The target is an ArsC family transcriptional regulator from Robiginitomaculaceae.

Target sequence: MQFYGLKTCDTCRKAQKELRGAGREFAVIDVRADGVSTEKLQIWAGKTGWNTLLNTRSTSWRNLDATDKDQMDEARAIKLMTKNPTLIKRPVIELGAVLLVGWNPQTKQALGL

Starting antibody Fv (heavy chain H: and light chain L:, each numbered sequentially; target residues take no prefix): VH: EVQLVESGGGLVQPGGSLRLSCAASGFTFSDYYMSWVRQAPGKGLEWVSVIDTEGYTEYADSVKGRFTISRHNSKNTLYLQMNSLRAEDTAVYYCARDEGYLDVWGQGTTVTVSS VL: DIVMTQSPSFLSASVGDRVTITCRASQGVFNYLAWYQQKPGKAPKLLIYAATILQSGVPSRFSGSGSGTEFTLTISSLQPEDFATYYCQQSWGSLRLTFGQGTKLEIK

A model of the two together, with the target as the first chain:
Amino acid sequence: MQFYGLKTCDTCRKAQKELRGAGREFAVIDVRADGVSTEKLQIWAGKTGWNTLLNTRSTSWRNLDATDKDQMDEARAIKLMTKNPTLIKRPVIELGAVLLVGWNPQTKQALGL
Amino acid sequence: EVQLVESGGGLVQPGGSLRLSCAASGFTFSDYYMSWVRQAPGKGLEWVSVIDTEGYTEYADSVKGRFTISRHNSKNTLYLQMNSLRAEDTAVYYCARDEGYLDVWGQGTTVTVSS
Amino acid sequence: DIVMTQSPSFLSASVGDRVTITCRASQGVFNYLAWYQQKPGKAPKLLIYAATILQSGVPSRFSGSGSGTEFTLTISSLQPEDFATYYCQQSWGSLRLTFGQGTKLEIK
Repeated sequence: MQFYGLKTCDTCRKAQKELRGAGREFAVIDVRADGVSTEKLQIWAGKTGWNTLLNTRSTSWRNLDATDKDQMDEARAIKLMTKNPTLIKRPVIELGAVLLVGWNPQTKQALGL
Repeated sequence: EVQLVESGGGLVQPGGSLRLSCAASGFTFSDYYMSWVRQAPGKGLEWVSVIDTEGYTEYADSVKGRFTISRHNSKNTLYLQMNSLRAEDTAVYYCARDEGYLDVWGQGTTVTVSS
Repeated sequence: DIVMTQSPSFLSASVGDRVTITCRASQGVFNYLAWYQQKPGKAPKLLIYAATILQSGVPSRFSGSGSGTEFTLTISSLQPEDFATYYCQQSWGSLRLTFGQGTKLEIK
């Protein structure tokens, strides 16, 4: 199980604490320090849709030029998230072929929590 | 227990000022965006303002320039400074924990602006 | 701002009925849509976020559907405690939130 997040993300810290409390083992990947490849983001977007991955409430989103935010689509969203990993919603959890985005009841149910 | 408690509401004359407070407990206050939402008597919900974890703010057009949202993270307290109050600002004011959706709400504090 | 329009504004129904409330956005908001329940004299309560995800502690008779510009809240079998006012709310693209005007659900 691969856990993608940020050190400074409170939701990520809560999720890791709950997963460890349930005896789950996982690798932690920092999306800023370790990066997320364009190829991986394409796979993720194919599974969940780019709008599920993109965080439009972040400082990184506010700091984008207006022309970068215009007429959003999958290709543009992936390009933005590759260049600005903090635009990726957190956590993202790879459980085999299954991709889980965010720390919500559906994610917890899929993990048996 | 996660809890938000508003205070500072009251009766004020038009043109007056009032400061609302919201005391947070049961969660790490500094890690969350916080919003104020108001509801005029018999009316729907109106978003008023938000403050992010770094102090960036946004305001509804109806209050911009008159209201100031702020936070004191070490006191777990959110504030709304309301200046140049108008009759149409009469409402119950709620503070809420903001994740894009508002998952925790206070009980509200009533502000009445009348002569 | 993105305008949220609910329909109907007022709904009368009986216990046991299936009820649907619709919310329309003035532009696409993808799945950045929440539903709230409010009883008189009380603060609103979150029911659903991300258009379809039930908040913890919310009964399973509540469900959300839709994406983009059109969303539906459904109560599969109306209970006496479900008579309230319901609001949708969007959060796409910025920190600014907007609510629908509300749908008041009353006992028939």

All structures and binding effects here, however plausible, are computed predictions rather than measurements.

## Step 1

The model suggests that H:Tyr56Glu, L:Tyr32Asp, L:Tyr49Leu and L:Trp92Thr together leave affinity far lower than before. In the parent sequence, H:Tyr56 packs against Arg62, L:Tyr32 hydrogen-bonds to the Asn51 and Leu54 backbone, L:Trp92 rests on Thr56, and L:Tyr49 grazes Asn104 and Pro105. The variant cannot be placed reliably, perhaps because so much aromatic surface goes at once. The starting design remains the parent.

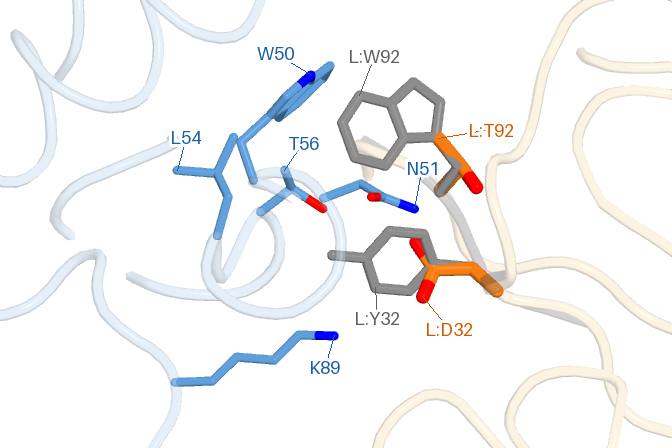
L:Tyr32Asp and L:Trp92Thr overlaid on the parent pose near Trp50, Asn51, Leu54 and Thr56, with old side chains gray, new ones orange and target residues blue. Only one of the repeated predictions is pictured each time, with dashes for its possible hydrogen bonds; a bond that most other predictions lack is treated as absent in the text.

## Step 2

As a variant of the parent sequence, the design with L:Tyr49Arg, L:Ile53Lys, L:Leu95Tyr and L:Leu97Ile is predicted to bind far more weakly. Of these residues, only L:Leu95 in CDR-L3 is firmly engaged, packing on Arg57 and hydrogen-bonding to it through its own backbone. The others lightly touch Arg57 or the stretch from Asn104 to Gln106. No dependable pose emerges to show which mutation is responsible, and the set is dropped.

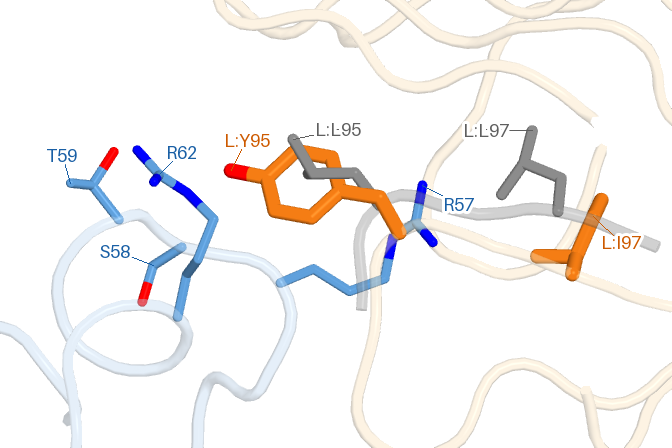
L:Leu95Tyr and L:Leu97Ile with target Arg57, Ser58, Thr59 and Arg62.

## Step 3

L:Ser91Phe and L:Leu95Phe in the binder are expected to weaken binding. L:Ser91 sits at the edge of Thr56 and Arg57, while L:Leu95 lies against Arg57. The new rings may crowd CDR-L3 where it meets this target loop, though the pose is too uncertain to confirm that. Neither is kept.

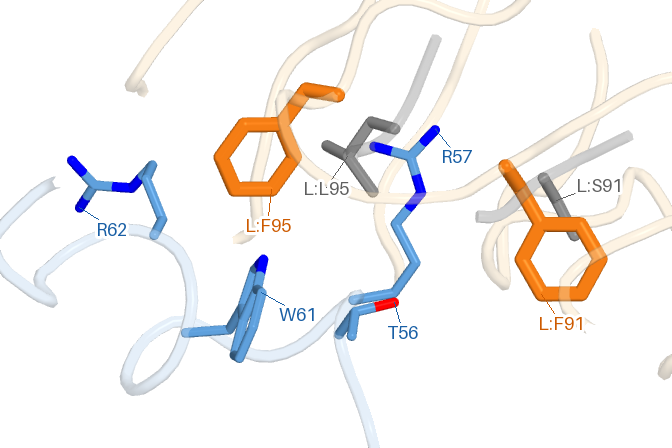
L:Leu95Phe and L:Ser91Phe beside target Thr56, Arg57, Trp61 and Arg62.

## Step 4

For H:Asp31Ile with L:Tyr32Asp, the prediction is improved affinity. H:Asp31 in CDR-H1 places its negative charge close to that of Asp10. Isoleucine removes that pairing and packs across Asp10, Thr11 and Lys14 on a target helix.

L:Asp32 gives up the tyrosine's hydrogen bonds and only brushes Asn51 and Thr56, while the L:Ser94 backbone gains a hydrogen bond to Arg57. Charge relief and broader packing are a plausible explanation, but the mutations are not tested separately. Both enter the parent sequence.

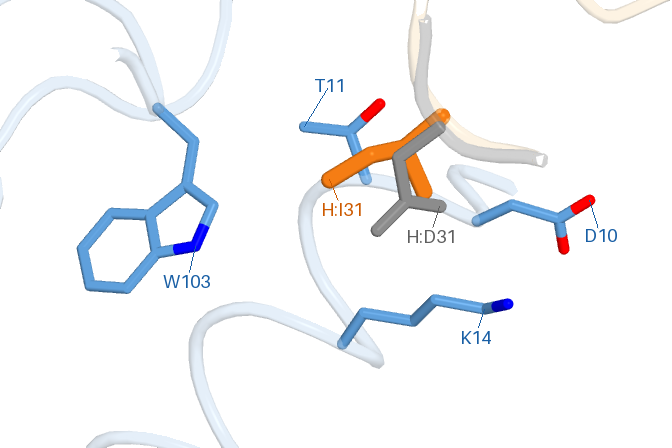
H:Asp31Ile with target Asp10, Thr11, Lys14 and Trp103, the old binder overlaid on the new pose.

## Step 5

The model suggests that H:Tyr56His and L:Phe30Leu lower affinity sharply. H:Tyr56 packs against Arg62, and L:Phe30 in CDR-L1 against Trp50 and Met72. Both replacements are smaller, and leucine lacks a flat face to offer the tryptophan. Lost packing could explain the result, but the variant has no trustworthy pose. The parent stands.

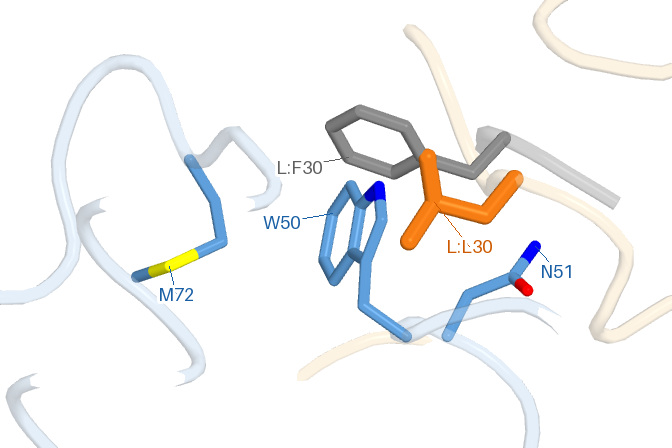
L:Phe30Leu next to target Trp50, Asn51 and Met72.

## Step 6

With H:Phe29Ile and H:Glu99Tyr, the parent sequence becomes a much stronger predicted binder. H:Glu99 in CDR-H3 only skims Arg57 and Asn104, whereas tyrosine packs on Asn104 and Pro105. Aromatic rings pair well with proline, making this the likelier source of the gain. Position H:29 has no stable target contact before or after, though an indirect effect on CDR-H1 remains possible. Both mutations carry forward.

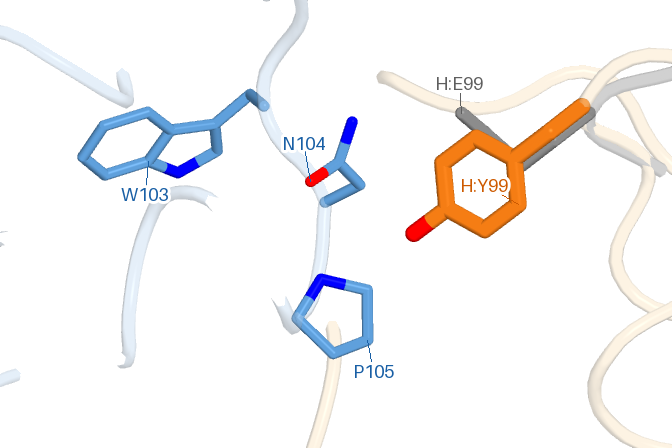
H:Glu99Tyr with target Trp103, Asn104 and Pro105.

## Step 7

H:Tyr32Leu, H:Val50Ile, L:Asp32Ile and L:Tyr49Phe are expected to weaken binding greatly. H:Tyr32 loses its hydrogen bond to the Trp103 backbone. Framework residue L:Tyr49, which now hydrogen-bonds to Gln106, can only pack there as phenylalanine. The backbone bond from L:Asn31 to Asn51 also disappears, while H:50 and L:32 remain marginal contacts. The combined loss of polar pairing may be the cost, and the set is discarded.

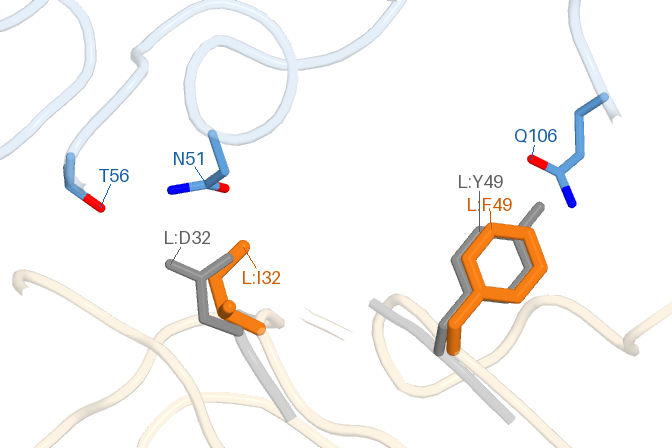
L:Tyr49Phe and L:Asp32Ile with target Asn51, Thr56 and Gln106.

## Step 8

For H:Glu54Asn with L:Leu95Lys, computed affinity falls. Lysine keeps the main-chain bond to Arg57 and adds hydrogen bonds to Thr59 and the Arg57 backbone. However, it gives up leucine's packing and brings a positive charge near Arg62.

Elsewhere, H:54 loses its faint touch on Thr59, H:Glu58 gains a salt bridge to Arg62, and L:Asn31 trades its packing and backbone bond with Asn51 for a side-chain bond. The added polar contacts apparently fail to cover the losses, so the parent is retained.

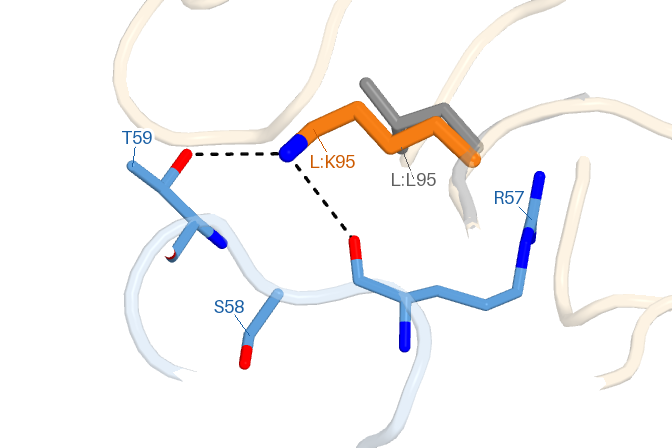
L:Leu95Lys beside target Arg57, Ser58 and Thr59.

## Step 9

The model suggests that H:Tyr33Asn and H:Glu54Asp leave affinity about where it was. Packing between H:33 and Arg57 dwindles to a light touch, and either acid at H:54 only grazes Thr59. The ring at H:33 seems dispensable, perhaps because H:Asp98 and CDR-L3 also hold Arg57. The parent is unchanged.

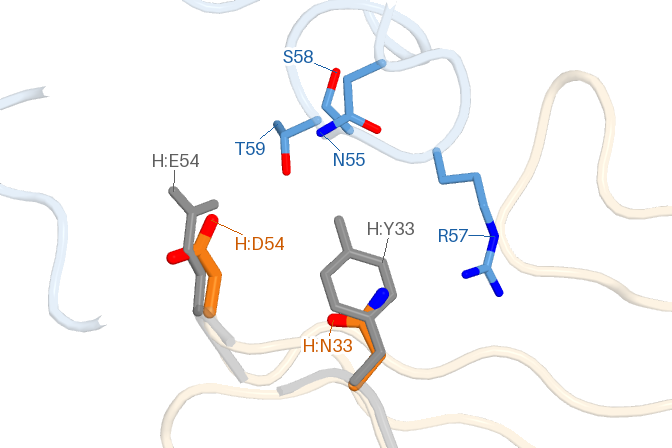
H:Tyr33Asn and H:Glu54Asp with target Asn55, Arg57, Ser58 and Thr59.

## Step 10

Carrying the reversions H:Ile31Asp and H:Tyr99Glu, the design is predicted to be a far weaker binder. H:Asp31 forms a salt bridge with Lys14, but sits near the like charge of Glu18 and loses isoleucine's packing and its backbone bond to Thr11. H:Glu99 no longer packs on Asn104 and Pro105. The bonds from H:Tyr32 to Trp103 and from the L:Asn31 backbone to Asn51 also go. This supports the pair H:Ile31 and H:Tyr99 without apportioning credit, and both stay.

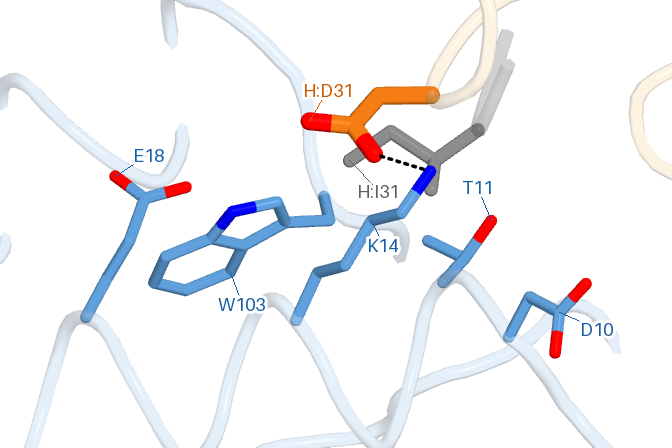
H:Ile31Asp among target Asp10, Thr11, Lys14, Glu18 and Trp103.

## Step 11

H:Glu54Ser, H:Tyr56Met, H:Asp98Gly and L:Leu95Gln are expected to weaken binding severely. In the parent, H:Glu54 brushes Thr59 and H:Tyr56 now packs on it. H:Asp98 forms a salt bridge with Arg57, and L:Leu95 packs on the same arginine. Removing both its charge partner and its nonpolar cover is a likely cause, although no reliable pose is available to check. None is adopted.

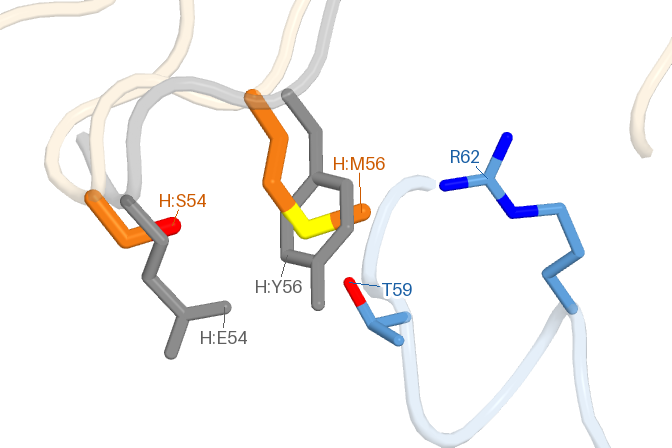
H:Tyr56Met and H:Glu54Ser overlaid on the parent pose near Thr59 and Arg62.

## Step 12

For H:Ile31Asp with L:Gly93Trp, the prediction is a steep drop in affinity. Besides replacing the isoleucine that covers Asp10, Thr11 and Lys14, this changes a glycine whose backbone hydrogen-bonds to Thr56 and Trp61. Such a close approach may leave no room for tryptophan. The variant's placement is unresolved, and the parent stays.

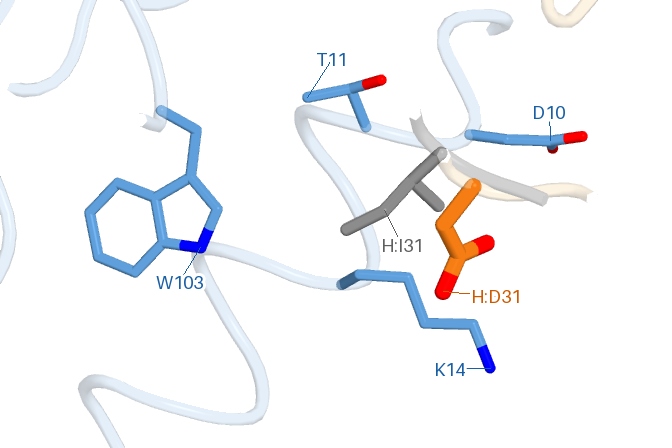
H:Ile31Asp with target Asp10, Thr11, Lys14 and Trp103.

## Step 13

The model suggests that H:Gly100Leu and L:Ser94Tyr leave affinity much lower. H:Gly100 lies just within reach of Arg57, and L:Ser94 uses its backbone to hydrogen-bond to Arg57 and the Thr56 main chain. Larger side chains could disturb this fit, but without a credible pose that remains an inference. Both are set aside.

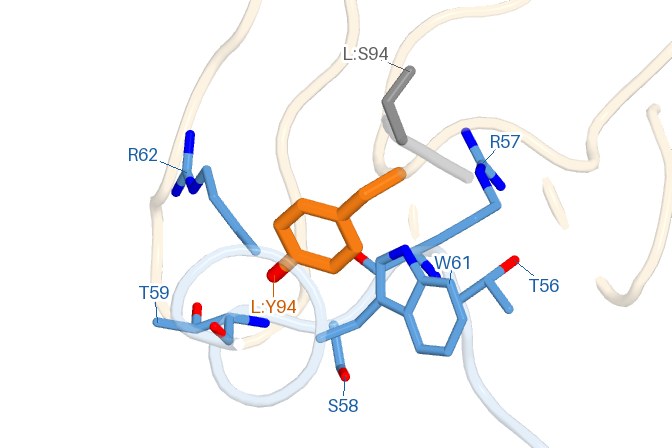
L:Ser94Tyr overlaid on the parent pose near Thr56, Arg57, Ser58, Thr59, Trp61 and Arg62.

## Step 14

The variant with L:Tyr49Phe, L:Ser91Leu, L:Ser94Ala and L:Leu97Asn is predicted to bind far less well than the parent sequence. Phenylalanine lacks the hydroxyl that bonds to Gln106. The other mutations alter CDR-L3 at the backbone-bonding L:Ser94 and at its lightly contacting neighbors along Thr56 and Arg57. Alanine could in principle keep backbone bonds, so the old contacts do not fully explain the result, and the new ones are uncertain. The parent is kept.

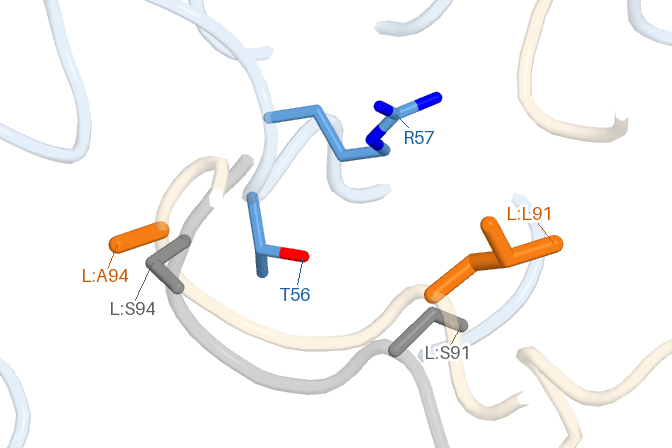
L:Ser94Ala and L:Ser91Leu beside target Thr56 and Arg57.

## Step 15

H:Ile31Asp and L:Trp92Phe are expected to weaken binding considerably. L:Trp92 spans Trp50, Thr56, Trp61 and Met72, while phenylalanine reaches only Thr56. H:Asp31 packs on and forms a salt bridge with Lys14, but leaves Asp10 and Thr11.

H:Tyr32 also loses its bond to Trp103. At Asn51, L:Phe30 gains packing, while L:Asn31 exchanges packing and a backbone bond for a side-chain bond. Reduced coverage at both mutated sites probably outweighs the salt bridge, and neither mutation is kept.

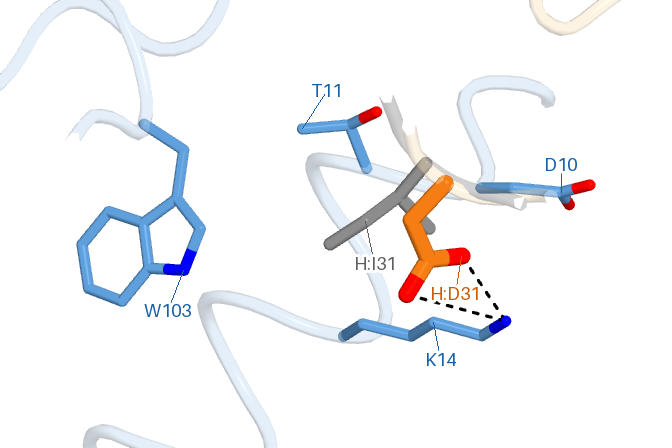
H:Ile31Asp near target Asp10, Thr11, Lys14 and Trp103.

## Step 16

For L:Gly93Tyr with L:Ser94Thr, computed affinity falls a long way. The original residues present their backbone to Thr56, Arg57 and Trp61. A ring in place of glycine and a branched neighbor may change the loop's shape, though the model finds no convincing pose. The parent again stands.

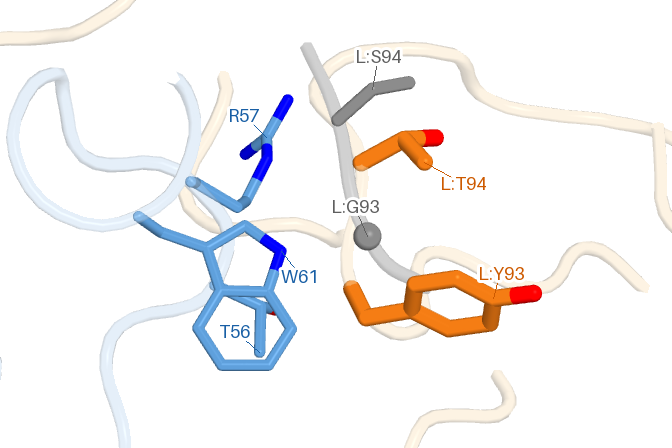
L:Gly93Tyr and L:Ser94Thr with target Thr56, Arg57 and Trp61.

## Step 17

The model suggests that H:Tyr32Val, H:Tyr33Asn, L:Phe30Tyr and L:Thr52Asn leave affinity higher than before. L:Tyr30 preserves the packing on Trp50 and Met72 and adds a hydrogen bond to the Met72 backbone. Nearby, L:Asp32 gains a hydrogen bond to Asn51 as L:Asn31 stops packing on it.

H:Val32 loses the bond to Trp103, H:Asn33 only brushes Arg57, and L:52 has no stable target contact in either form. The new CDR-L1 bonds may account for the gain, although no mutation is isolated. The result also suggests that losing the Trp103 bond does not by itself explain steps 7, 10 and 15. All four mutations enter the parent sequence.

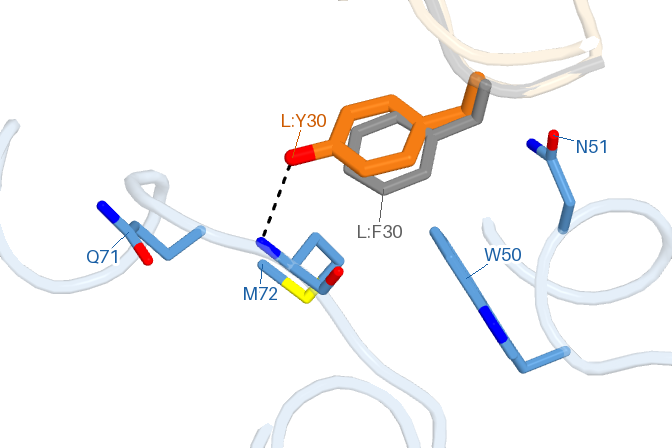
L:Phe30Tyr with target Trp50, Asn51, Gln71 and Met72.

## Step 18

As a variant of the new parent, the design with H:Tyr99His and L:Tyr30Lys is predicted to be a far weaker binder. Histidine offers a smaller, more polar ring where H:Tyr99 packs on Asn104 and Pro105. Lysine puts a flexible, charged chain where L:Tyr30 covers Trp50 and bonds to Met72. Poorer packing is a reasonable guess, as the pose is unreliable. Both tyrosines stay.

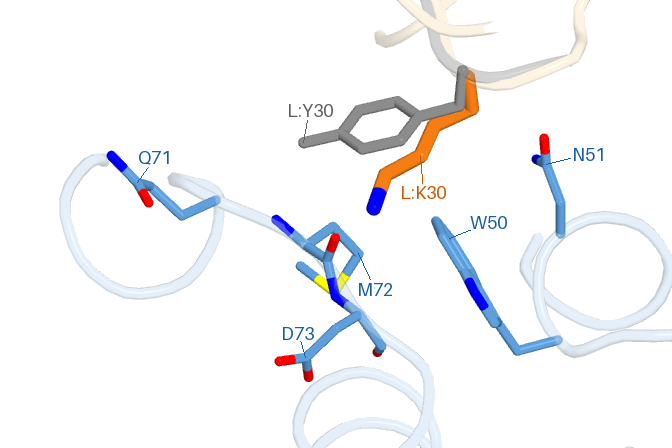
L:Tyr30Lys overlaid on the parent pose near Trp50, Asn51, Gln71, Met72 and Asp73.

## The resulting design

The best design is that of step 17, which has a confidently modelled interface and is predicted to bind far better than the start. It carries H:Phe29Ile, H:Asp31Ile, H:Tyr32Val, H:Tyr33Asn, H:Glu99Tyr, L:Phe30Tyr, L:Tyr32Asp and L:Thr52Asn.

Final sequence: VH: EVQLVESGGGLVQPGGSLRLSCAASGFTISIVNMSWVRQAPGKGLEWVSVIDTEGYTEYADSVKGRFTISRHNSKNTLYLQMNSLRAEDTAVYYCARDYGYLDVWGQGTTVTVSS VL: DIVMTQSPSFLSASVGDRVTITCRASQGVYNDLAWYQQKPGKAPKLLIYAANILQSGVPSRFSGSGSGTEFTLTISSLQPEDFATYYCQQSWGSLRLTFGQGTKLEIK

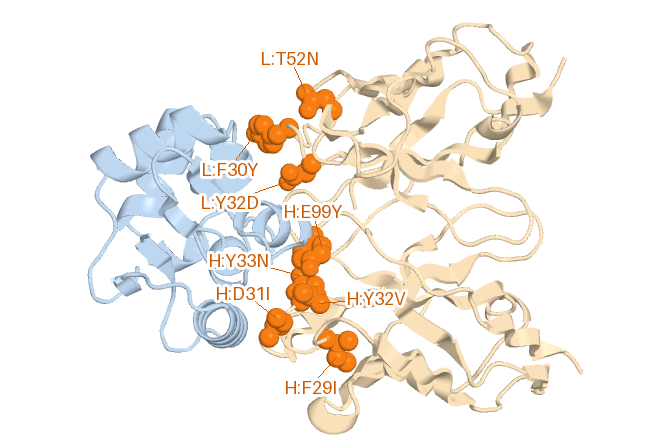
The whole final complex, with the target pale blue, the binder pale orange and side chains that differ from the start as orange spheres.

## What the target wants

The predictions favor a close fit around Thr56 and Arg57. H:Asp98 supplies the counter-charge to Arg57 and L:Leu95 its nonpolar cover, while the backbone from L:Gly93 to L:Leu95 hydrogen-bonds to Thr56, Arg57 and Trp61. Glycine at L:93 and serine at L:91 and L:94 are best left in place.

Around this center, the predictions favor large aromatic side chains: L:Trp92 across Trp50, Thr56, Trp61 and Met72, L:Tyr30 on Trp50 and Met72, H:Tyr99 on Asn104 and Pro105, and H:Tyr56 on Thr59. The helix bearing Asp10, Thr11 and Lys14 suits a nonpolar isoleucine at H:31. Polar partners complete the interface, with L:Tyr49 at Gln106 and L:Asn31 and L:Asp32 at Asn51. The rings at H:32 and H:33 appear replaceable.

The predictions disfavor aspartate at H:31, lysine at L:95 near Arg62, added bulk in CDR-L3, and smaller or charged replacements for the contacting aromatics retained above. Every step combines mutations, so these preferences are better supported as a pattern than at any single position.